Target, a putative quinol monooxygenase from Uliginosibacterium: MSIHVFASVTPKPEHLAAAEAILREAVTHSRKEPGCLRYDLFRTVQGEPGFQFFETYTDQAALAAHAQSAHFQTLKEQITPLLARPLAISITTAVDVAV

Starting antibody Fv, with VH and VL each numbered sequentially: VH: EVQLQESGPSLVKPSQTLSLTCSVTGDSISSRYWSWIRKFPGNKLEYMGYIRTSGSAYYHPSLKSRISITRDTSKNQHYLQLSSVTTEDTATYYCANRFLEYWGEGTLVTVSA VL: DIVLTQSPATLSVTPGDSVSLSCRASQSLAPFFHWYQQKSHESPRLLIKYLSLRASGIPSRFSGSGSGTDFTLSINSVETEDFGMYFCQQDLENPPTFGGGTKLEIK

Backbone model:
Amino acid sequence: MSIHVFASVTPKPEHLAAAEAILREAVTHSRKEPGCLRYDLFRTVQGEPGFQFFETYTDQAALAAHAQSAHFQTLKEQITPLLARPLAISITTAVDVAV
Amino acid sequence: EVQLQESGPSLVKPSQTLSLTCSVTGDSISSRYWSWIRKFPGNKLEYMGYIRTSGSAYYHPSLKSRISITRDTSKNQHYLQLSSVTTEDTATYYCANRFLEYWGEGTLVTVSA
Amino acid sequence: DIVLTQSPATLSVTPGDSVSLSCRASQSLAPFFHWYQQKSHESPRLLIKYLSLRASGIPSRFSGSGSGTDFTLSINSVETEDFGMYFCQQDLENPPTFGGGTKLEIK
């Protein structure tokens, strides 16, 4: 059963450009994972500036493999000092998703 | 299949350096992140730090001035050094992988005059 | 540092009882939340990783759940081999941190 993840990254305003560069690197590496079916990065249009991810994994084991990857550990270490608030992450399964 | 074994002295005097070795079998030490954890009397666990595949290390901020985690890839071992120990460093020390899936048996280190 | 608060500190039960152990975090952690068991004279053993994924070899009577800052380890029909210490752990931010533990003991 596929796992879908929504994540919000809210950097401090002075760190927006640095955070984006870090997040773009994470996208490149994450898309190479066999169990990562989707890894999309979005910029917030309204409200507090920041970024959002939409991610899809084949199953919980694939999500765990992503969490343990060297590139994800690098992402966490680099992004955490830049944040205005903690990462917000939601793990979901589909209820009704368009093809 | 991955197995870890701690070795080193069980008794260390205050102000000395605590030195422990973790021997790894069933995997190459250069392919994973490896960590040290200690358990104090009273069941408090502390994640001390880890060494990355690059050879660089992360250290718990409270230990950063006194801790060194290193490795020898030819011996498939990683090491903990903790300098200037006090009786408060008395604990059971475990080596593990970064994500705490594989643990060594643990070794009790007592810091006593 | 992210603080994890486990409750109760001690839970006394009879084998066959079903129990729940609580862990609360100072901030949202999903999915970077894990449970460990440590029996007397043994090393810690990973039980549940990433909220609800059982580690290899863990009996199905163990299950993890939770969202936001509140997390639960459930043990259906406690067996005598289950008595010991249980720790929660977060790995969202460095340093990784543990809860203070819950002792599961025979009534």

All structures and binding outcomes here are computed predictions, with no experimental measurement behind them.

## Trial 1: VL P31F

VL P31F is predicted to improve binding over the starting design and becomes the reference, the design on which further mutations are made and judged. In CDR-L1, Pro31 rests against target strand residues Ile89 and Ile91, whereas Phe31 reaches the helical Leu63 and Ala67. VL Ala30 picks up target Ile89, and VL Gln27 leaves target Pro86. The larger ring probably helps by covering nonpolar surface beyond proline's reach.

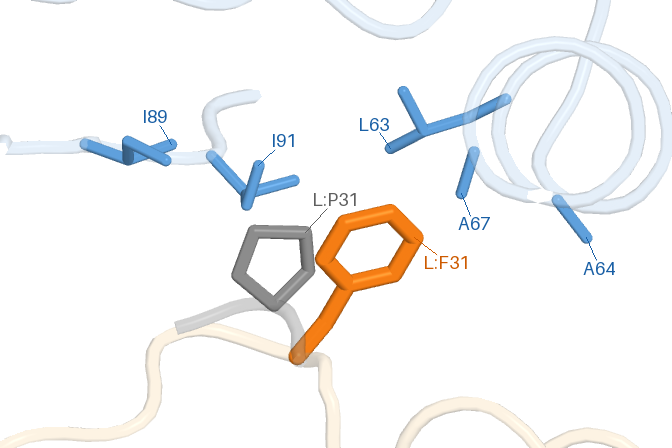
VL P31F, with the old side chain gray, the new one orange, and target Leu63, Ala64, Ala67, Ile89 and Ile91 blue. These views use one predicted model apiece and draw its polar contacts as dashes; the text goes by what most predictions agree on, which may be fewer bonds.

## Trial 2: VH E101H / VL L92D

With VH E101H / VL L92D, predicted binding is far weaker. His101 in CDR-H3 packs against target Gln68, which Glu101 only grazes in the reference. In CDR-L3, Asp92 loses the hydrogen bond from the Leu92 backbone to target Lys76, despite bringing a complementary charge. That loss may contribute, but the two mutations cannot be judged separately.

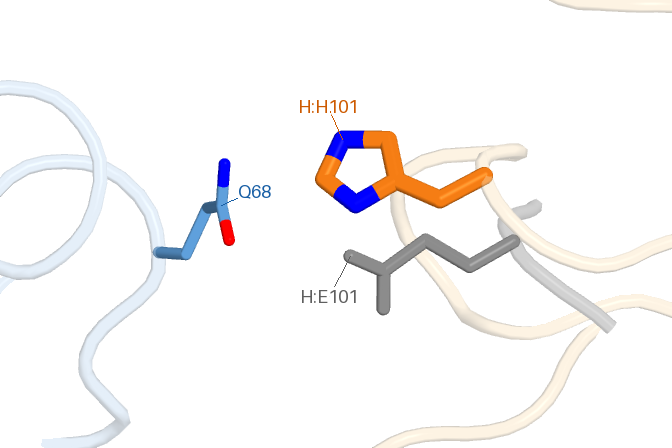
VH E101H beside target Gln68.

## Trial 3: VL A30R

VL A30R ranks far worse than the reference. Alanine's packing against target Ile89 gives way to a hydrogen bond with that residue's backbone, and VL Leu92 loses its backbone bond to target Lys76. A long, charged side chain seems a poor replacement for a small nonpolar contact here.

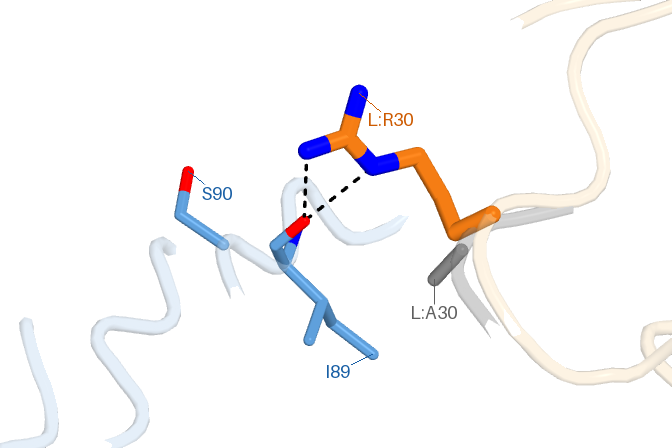
VL A30R beside target Ile89 and Ser90.

## Trial 4: VL F31I

VL F31I comes out behind in the prediction. Like the original proline, isoleucine sits on target Ile89 and Ile91 instead of Leu63 and Ala67. VL Phe32 gains contact with target Lys76, but VL Tyr50, Ser52 and Leu92 lose their hydrogen bonds to target Gln60, Gln68 and Lys76 between them. Hydrophobicity alone appears insufficient without the ring's reach.

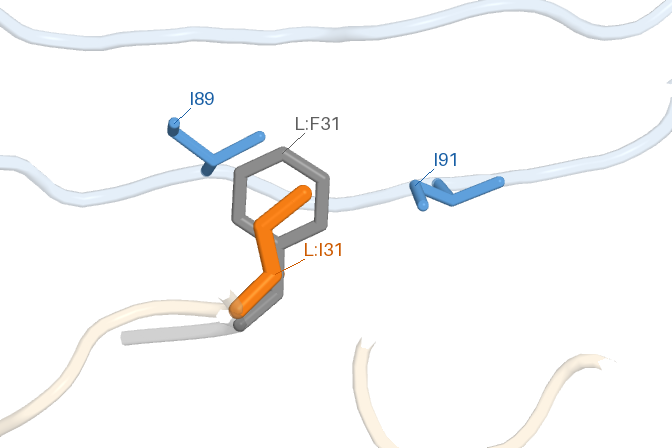
VL F31I near target Ile89 and Ile91, with the old binder superimposed on the new pose.

## Trial 5: VH Y50F

VH Y50F leaves predicted binding about the same, so tyrosine stays. Removing the hydroxyl from this CDR-H2 residue removes its hydrogen bond to target Glu77 and leaves only marginal contact. The bond apparently adds little, perhaps because VH Arg52 also pairs with that glutamate.

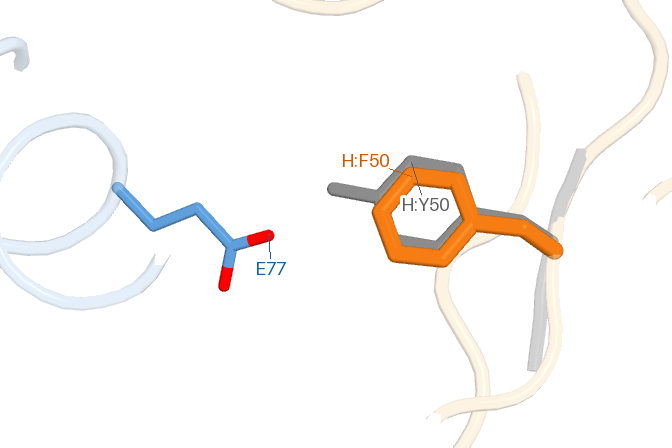
VH Y50F beside target Glu77.

## Trial 6: VL L92T

VL L92T is predicted to diminish binding. Position 92 loses its backbone hydrogen bond to target Lys76, and VL Ser52 loses its bond to target Gln60. The gains do not compensate: VL Phe31 meets target Ile89, while target Lys76 acquires packing from VL Phe32 and a salt bridge from VL Asp91. A short, polar side chain may seat this loop less well than leucine does.

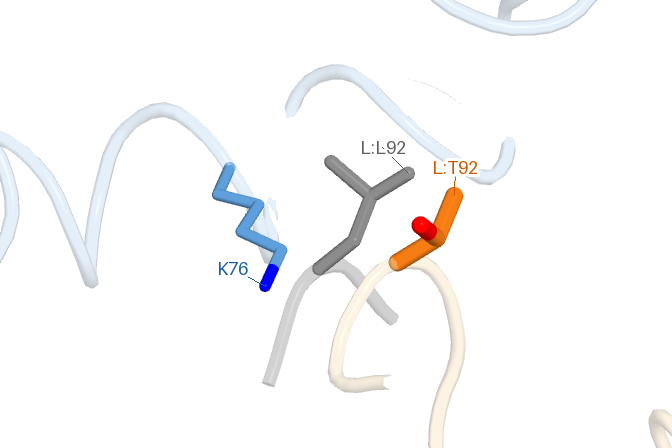
VL L92T beside target Lys76.

## Trial 7: VL F32I/Y50I

VL F32I/Y50I falls far behind in the prediction. Ile32 keeps the contact with target Phe72 and adds Ala67. In CDR-L2, Tyr50 covers target Ala64, Ala67 and Gln68 and hydrogen-bonds to the last; Ile50 retains only Ala64 and adds a backbone bond to target Gln60.

VL Leu92 also loses its bond to target Lys76, and new contacts from VH Tyr33, VL Phe31 and VL Asp91 do not rescue the design. Reduced coverage of the helix is a plausible cause, though neither mutation is isolated.

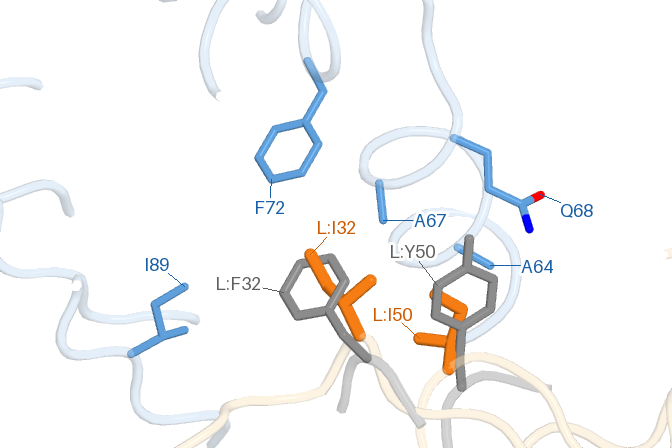
VL F32I/Y50I among target Ala64, Ala67, Gln68, Phe72 and Ile89.

## Trial 8: VL Y50G

For VL Y50G, predicted binding is weaker. Glycine makes no lasting contact with the target, giving up tyrosine's packing on Ala64, Ala67 and Gln68 along with the Gln68 hydrogen bond. Small alanines leave room on a helix surface for a broad ring, which likely explains the value of tyrosine.

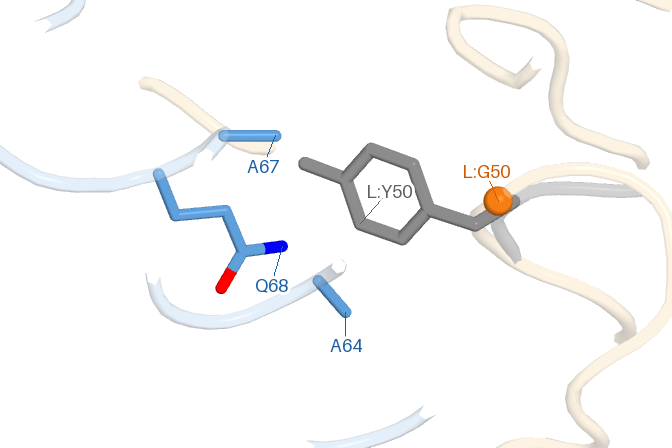
VL Y50G opposite target Ala64, Ala67 and Gln68.

## Trial 9: VL S52N

VL S52N ranks about level with the reference and is not kept. Serine and asparagine both hydrogen-bond to target Gln60, so either small polar side chain seems to serve at this CDR-L2 position.

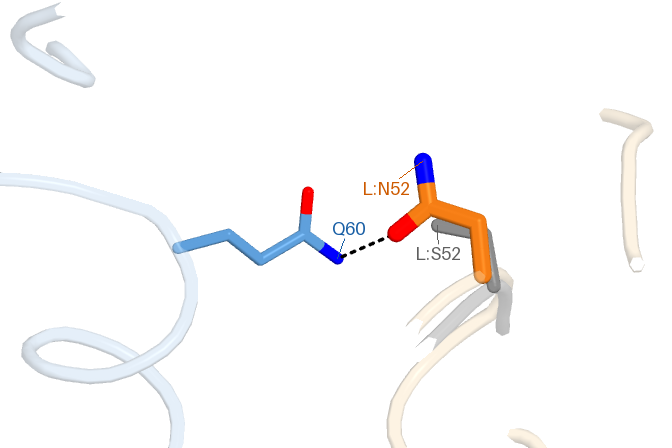
VL S52N beside target Gln60.

## Trial 10: VL L53I

VL L53I makes little difference to predicted binding, and leucine stays. Leu53 only brushes target Gln60, Ala61 and Ala64. Isoleucine packs against Gln60, but VL Ser52 loses its hydrogen bond to the same residue, so the gain and loss may cancel.

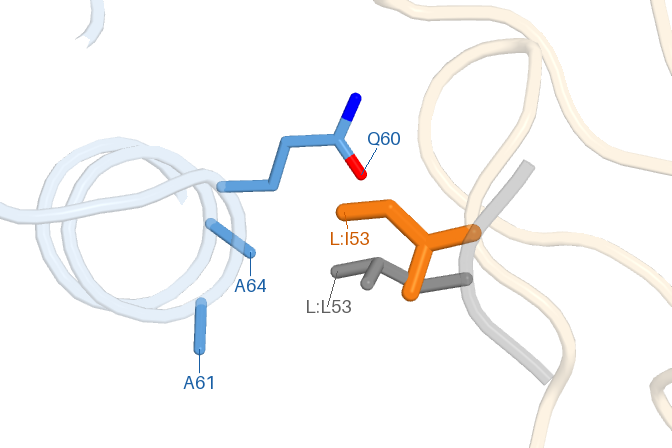
VL L53I near target Gln60, Ala61 and Ala64.

## Trial 11: VL L92F

VL L92F is predicted to boost binding and joins VL P31F in the reference. Phenylalanine preserves the backbone hydrogen bond to target Lys76 and adds packing against Pro86 in a target loop. Leucine also holds that bond, while the aspartate and threonine designs lose it. This suggests that a bulky nonpolar residue positions CDR-L3 well, with the ring supplying extra contact.

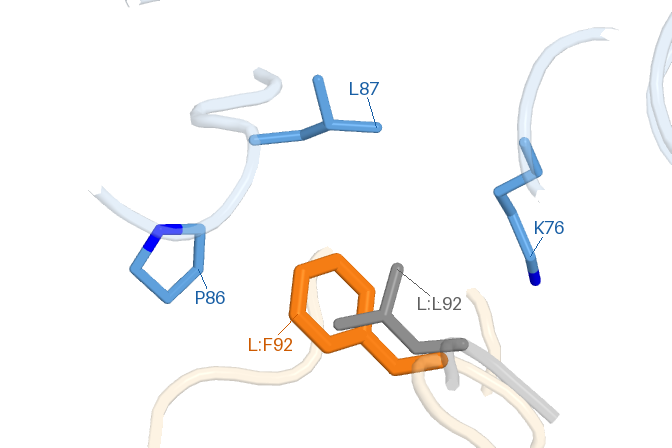
VL L92F near target Lys76, Pro86 and Leu87.

## Trial 12: VH R52H / VL F32W

The pair VH R52H / VL F32W ranks far worse. Histidine, shorter and mostly neutral, gives up arginine's salt bridge to target Glu77 and only skims Thr74 and Glu77. VL Trp32 keeps phenylalanine's contacts with target Phe72 and Ile89 and adds Ala67, while VH Glu101 loses a hydrogen bond to target Gln68. The missing salt bridge is a likely cost, but tryptophan's bulk could also be responsible.

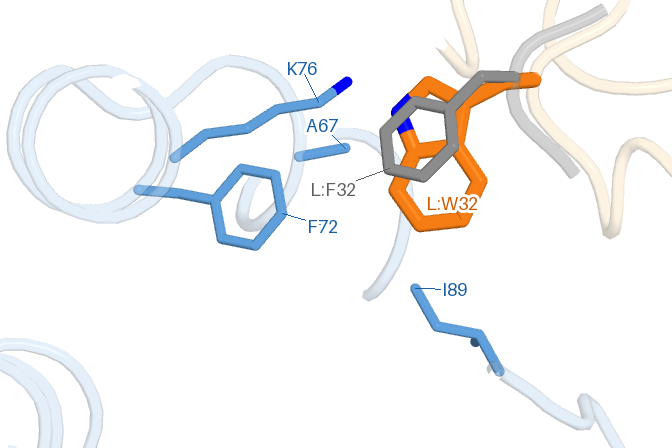
VL F32W among target Ala67, Phe72, Lys76 and Ile89.

## Trial 13: VL Y50R/S52H

VL Y50R/S52H is predicted to impair binding severely. In the reference, VL Tyr50 lies across target Ala64, Ala67 and Gln68, and VL Ser52 bonds to target Gln60. The mutant cannot be placed reliably on the target, so there are no dependable new contacts to explain the result or assign it to either mutation.

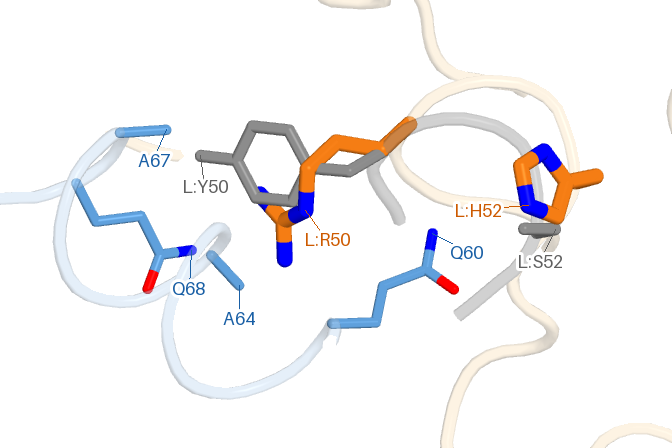
VL Y50R/S52H with target Gln60, Ala64, Ala67 and Gln68.

## Trial 14: VH Y33W / VL L29V

VH Y33W / VL L29V comes out ahead in the prediction, and both mutations enter the reference. In CDR-H1, Tyr33 hardly reaches target Gln73, whereas the larger tryptophan lies against Gln73 and Glu77. VL position 29 has no persistent target contact with either side chain.

Elsewhere, VL Phe31 gains target Ile89, VL Phe92 gains target Leu87, and VL Tyr50 loses its hydrogen bond to target Gln68. The tryptophan packing is the most direct explanation, but valine may help by adjusting CDR-L1, so the credit belongs to the pair.

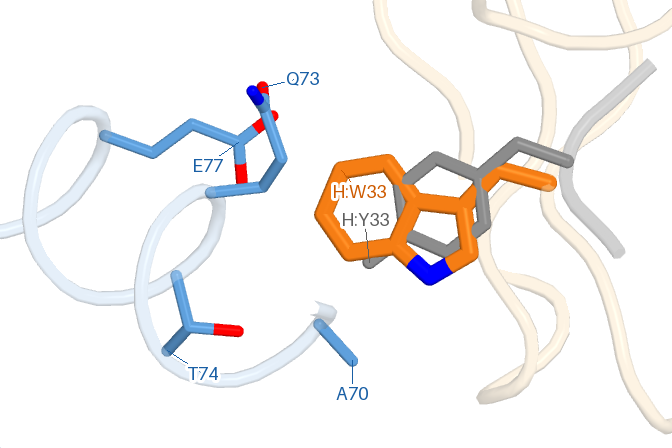
VH Y33W near target Ala70, Gln73, Thr74 and Glu77.

## Trial 15: VL F31P

VL F31P, a return to the starting residue, ranks worse, and phenylalanine stays. In this reference Phe31 spans target Leu63, Ala67, Ile89 and Ile91, while proline keeps only the isoleucines. As in trials 1 and 4, reaching the helix appears to be what distinguishes phenylalanine.

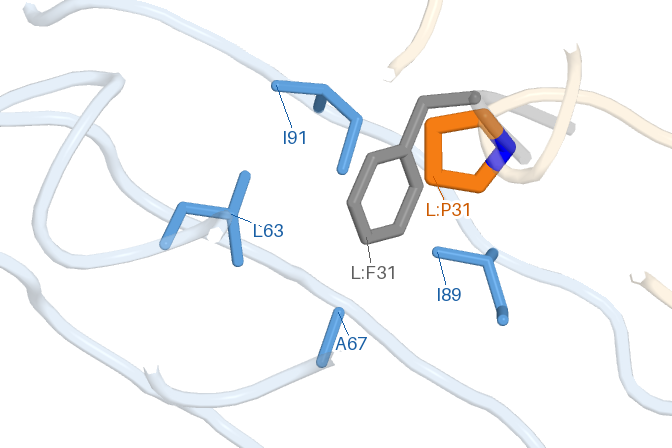
VL F31P among target Leu63, Ala67, Ile89 and Ile91.

## Final design

The best design carries VH Y33W and VL L29V/P31F/L92F, and its predicted binding is far stronger than that of the starting Fv. Its interface is modelled with confidence.

Final sequence: VH: EVQLQESGPSLVKPSQTLSLTCSVTGDSISSRWWSWIRKFPGNKLEYMGYIRTSGSAYYHPSLKSRISITRDTSKNQHYLQLSSVTTEDTATYYCANRFLEYWGEGTLVTVSA VL: DIVLTQSPATLSVTPGDSVSLSCRASQSVAFFFHWYQQKSHESPRLLIKYLSLRASGIPSRFSGSGSGTDFTLSINSVETEDFGMYFCQQDFENPPTFGGGTKLEIK

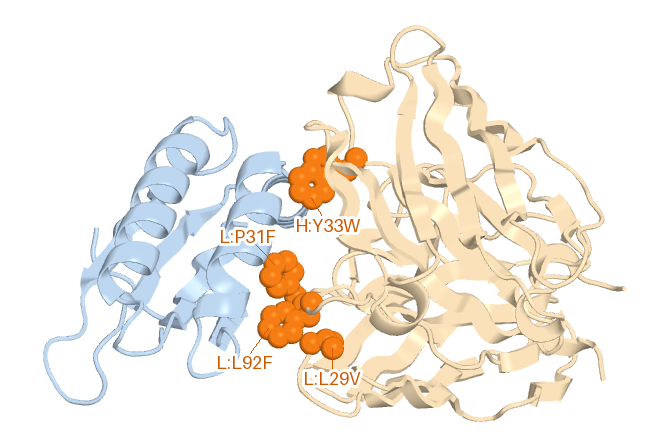
The whole final complex, with the target pale blue, the binder pale orange, and side chains that differ from the start as orange spheres.

## What the predictions favor

The predictions favor aromatic VL side chains over the target's nonpolar surface. Phenylalanine at VL 31 bridges target Leu63 and Ala67 to Ile89 and Ile91, which proline and isoleucine do not. Beside it, the small VL Ala30 meets target Ile89, and VL Phe32 covers target Phe72 and Ile89. VL Tyr50 lies over target Ala64, Ala67 and Gln68, where its packing seems to matter more than its hydrogen bond. Phenylalanine at VL 92 reaches the target's Pro86–Leu87 loop while keeping the backbone bond to Lys76.

VH meets a more polar surface. The favored design places Trp33, tested only together with VL Val29, against target Gln73 and Glu77, and retains the salt bridge from VH Arg52 to target Glu77. In CDR-H3, Arg98, Phe99 and Glu101 engage target Gln68 and Gln73, though none is tested alone. Conservative changes at VH 50, VL 52 and VL 53 are tolerated without predicted gain.

The predictions argue against arginine at VL 30, threonine at VL 92 and removing the ring at VL 31 or VL 50. Histidine at VH 52, VH 101 or VL 52, aspartate at VL 92, and isoleucine or tryptophan at VL 32 are suspect, but appear only in unfavorable pairs. A new hydrogen bond or salt bridge is not expected to be enough when it comes at the expense of existing packing or the backbone bond to target Lys76.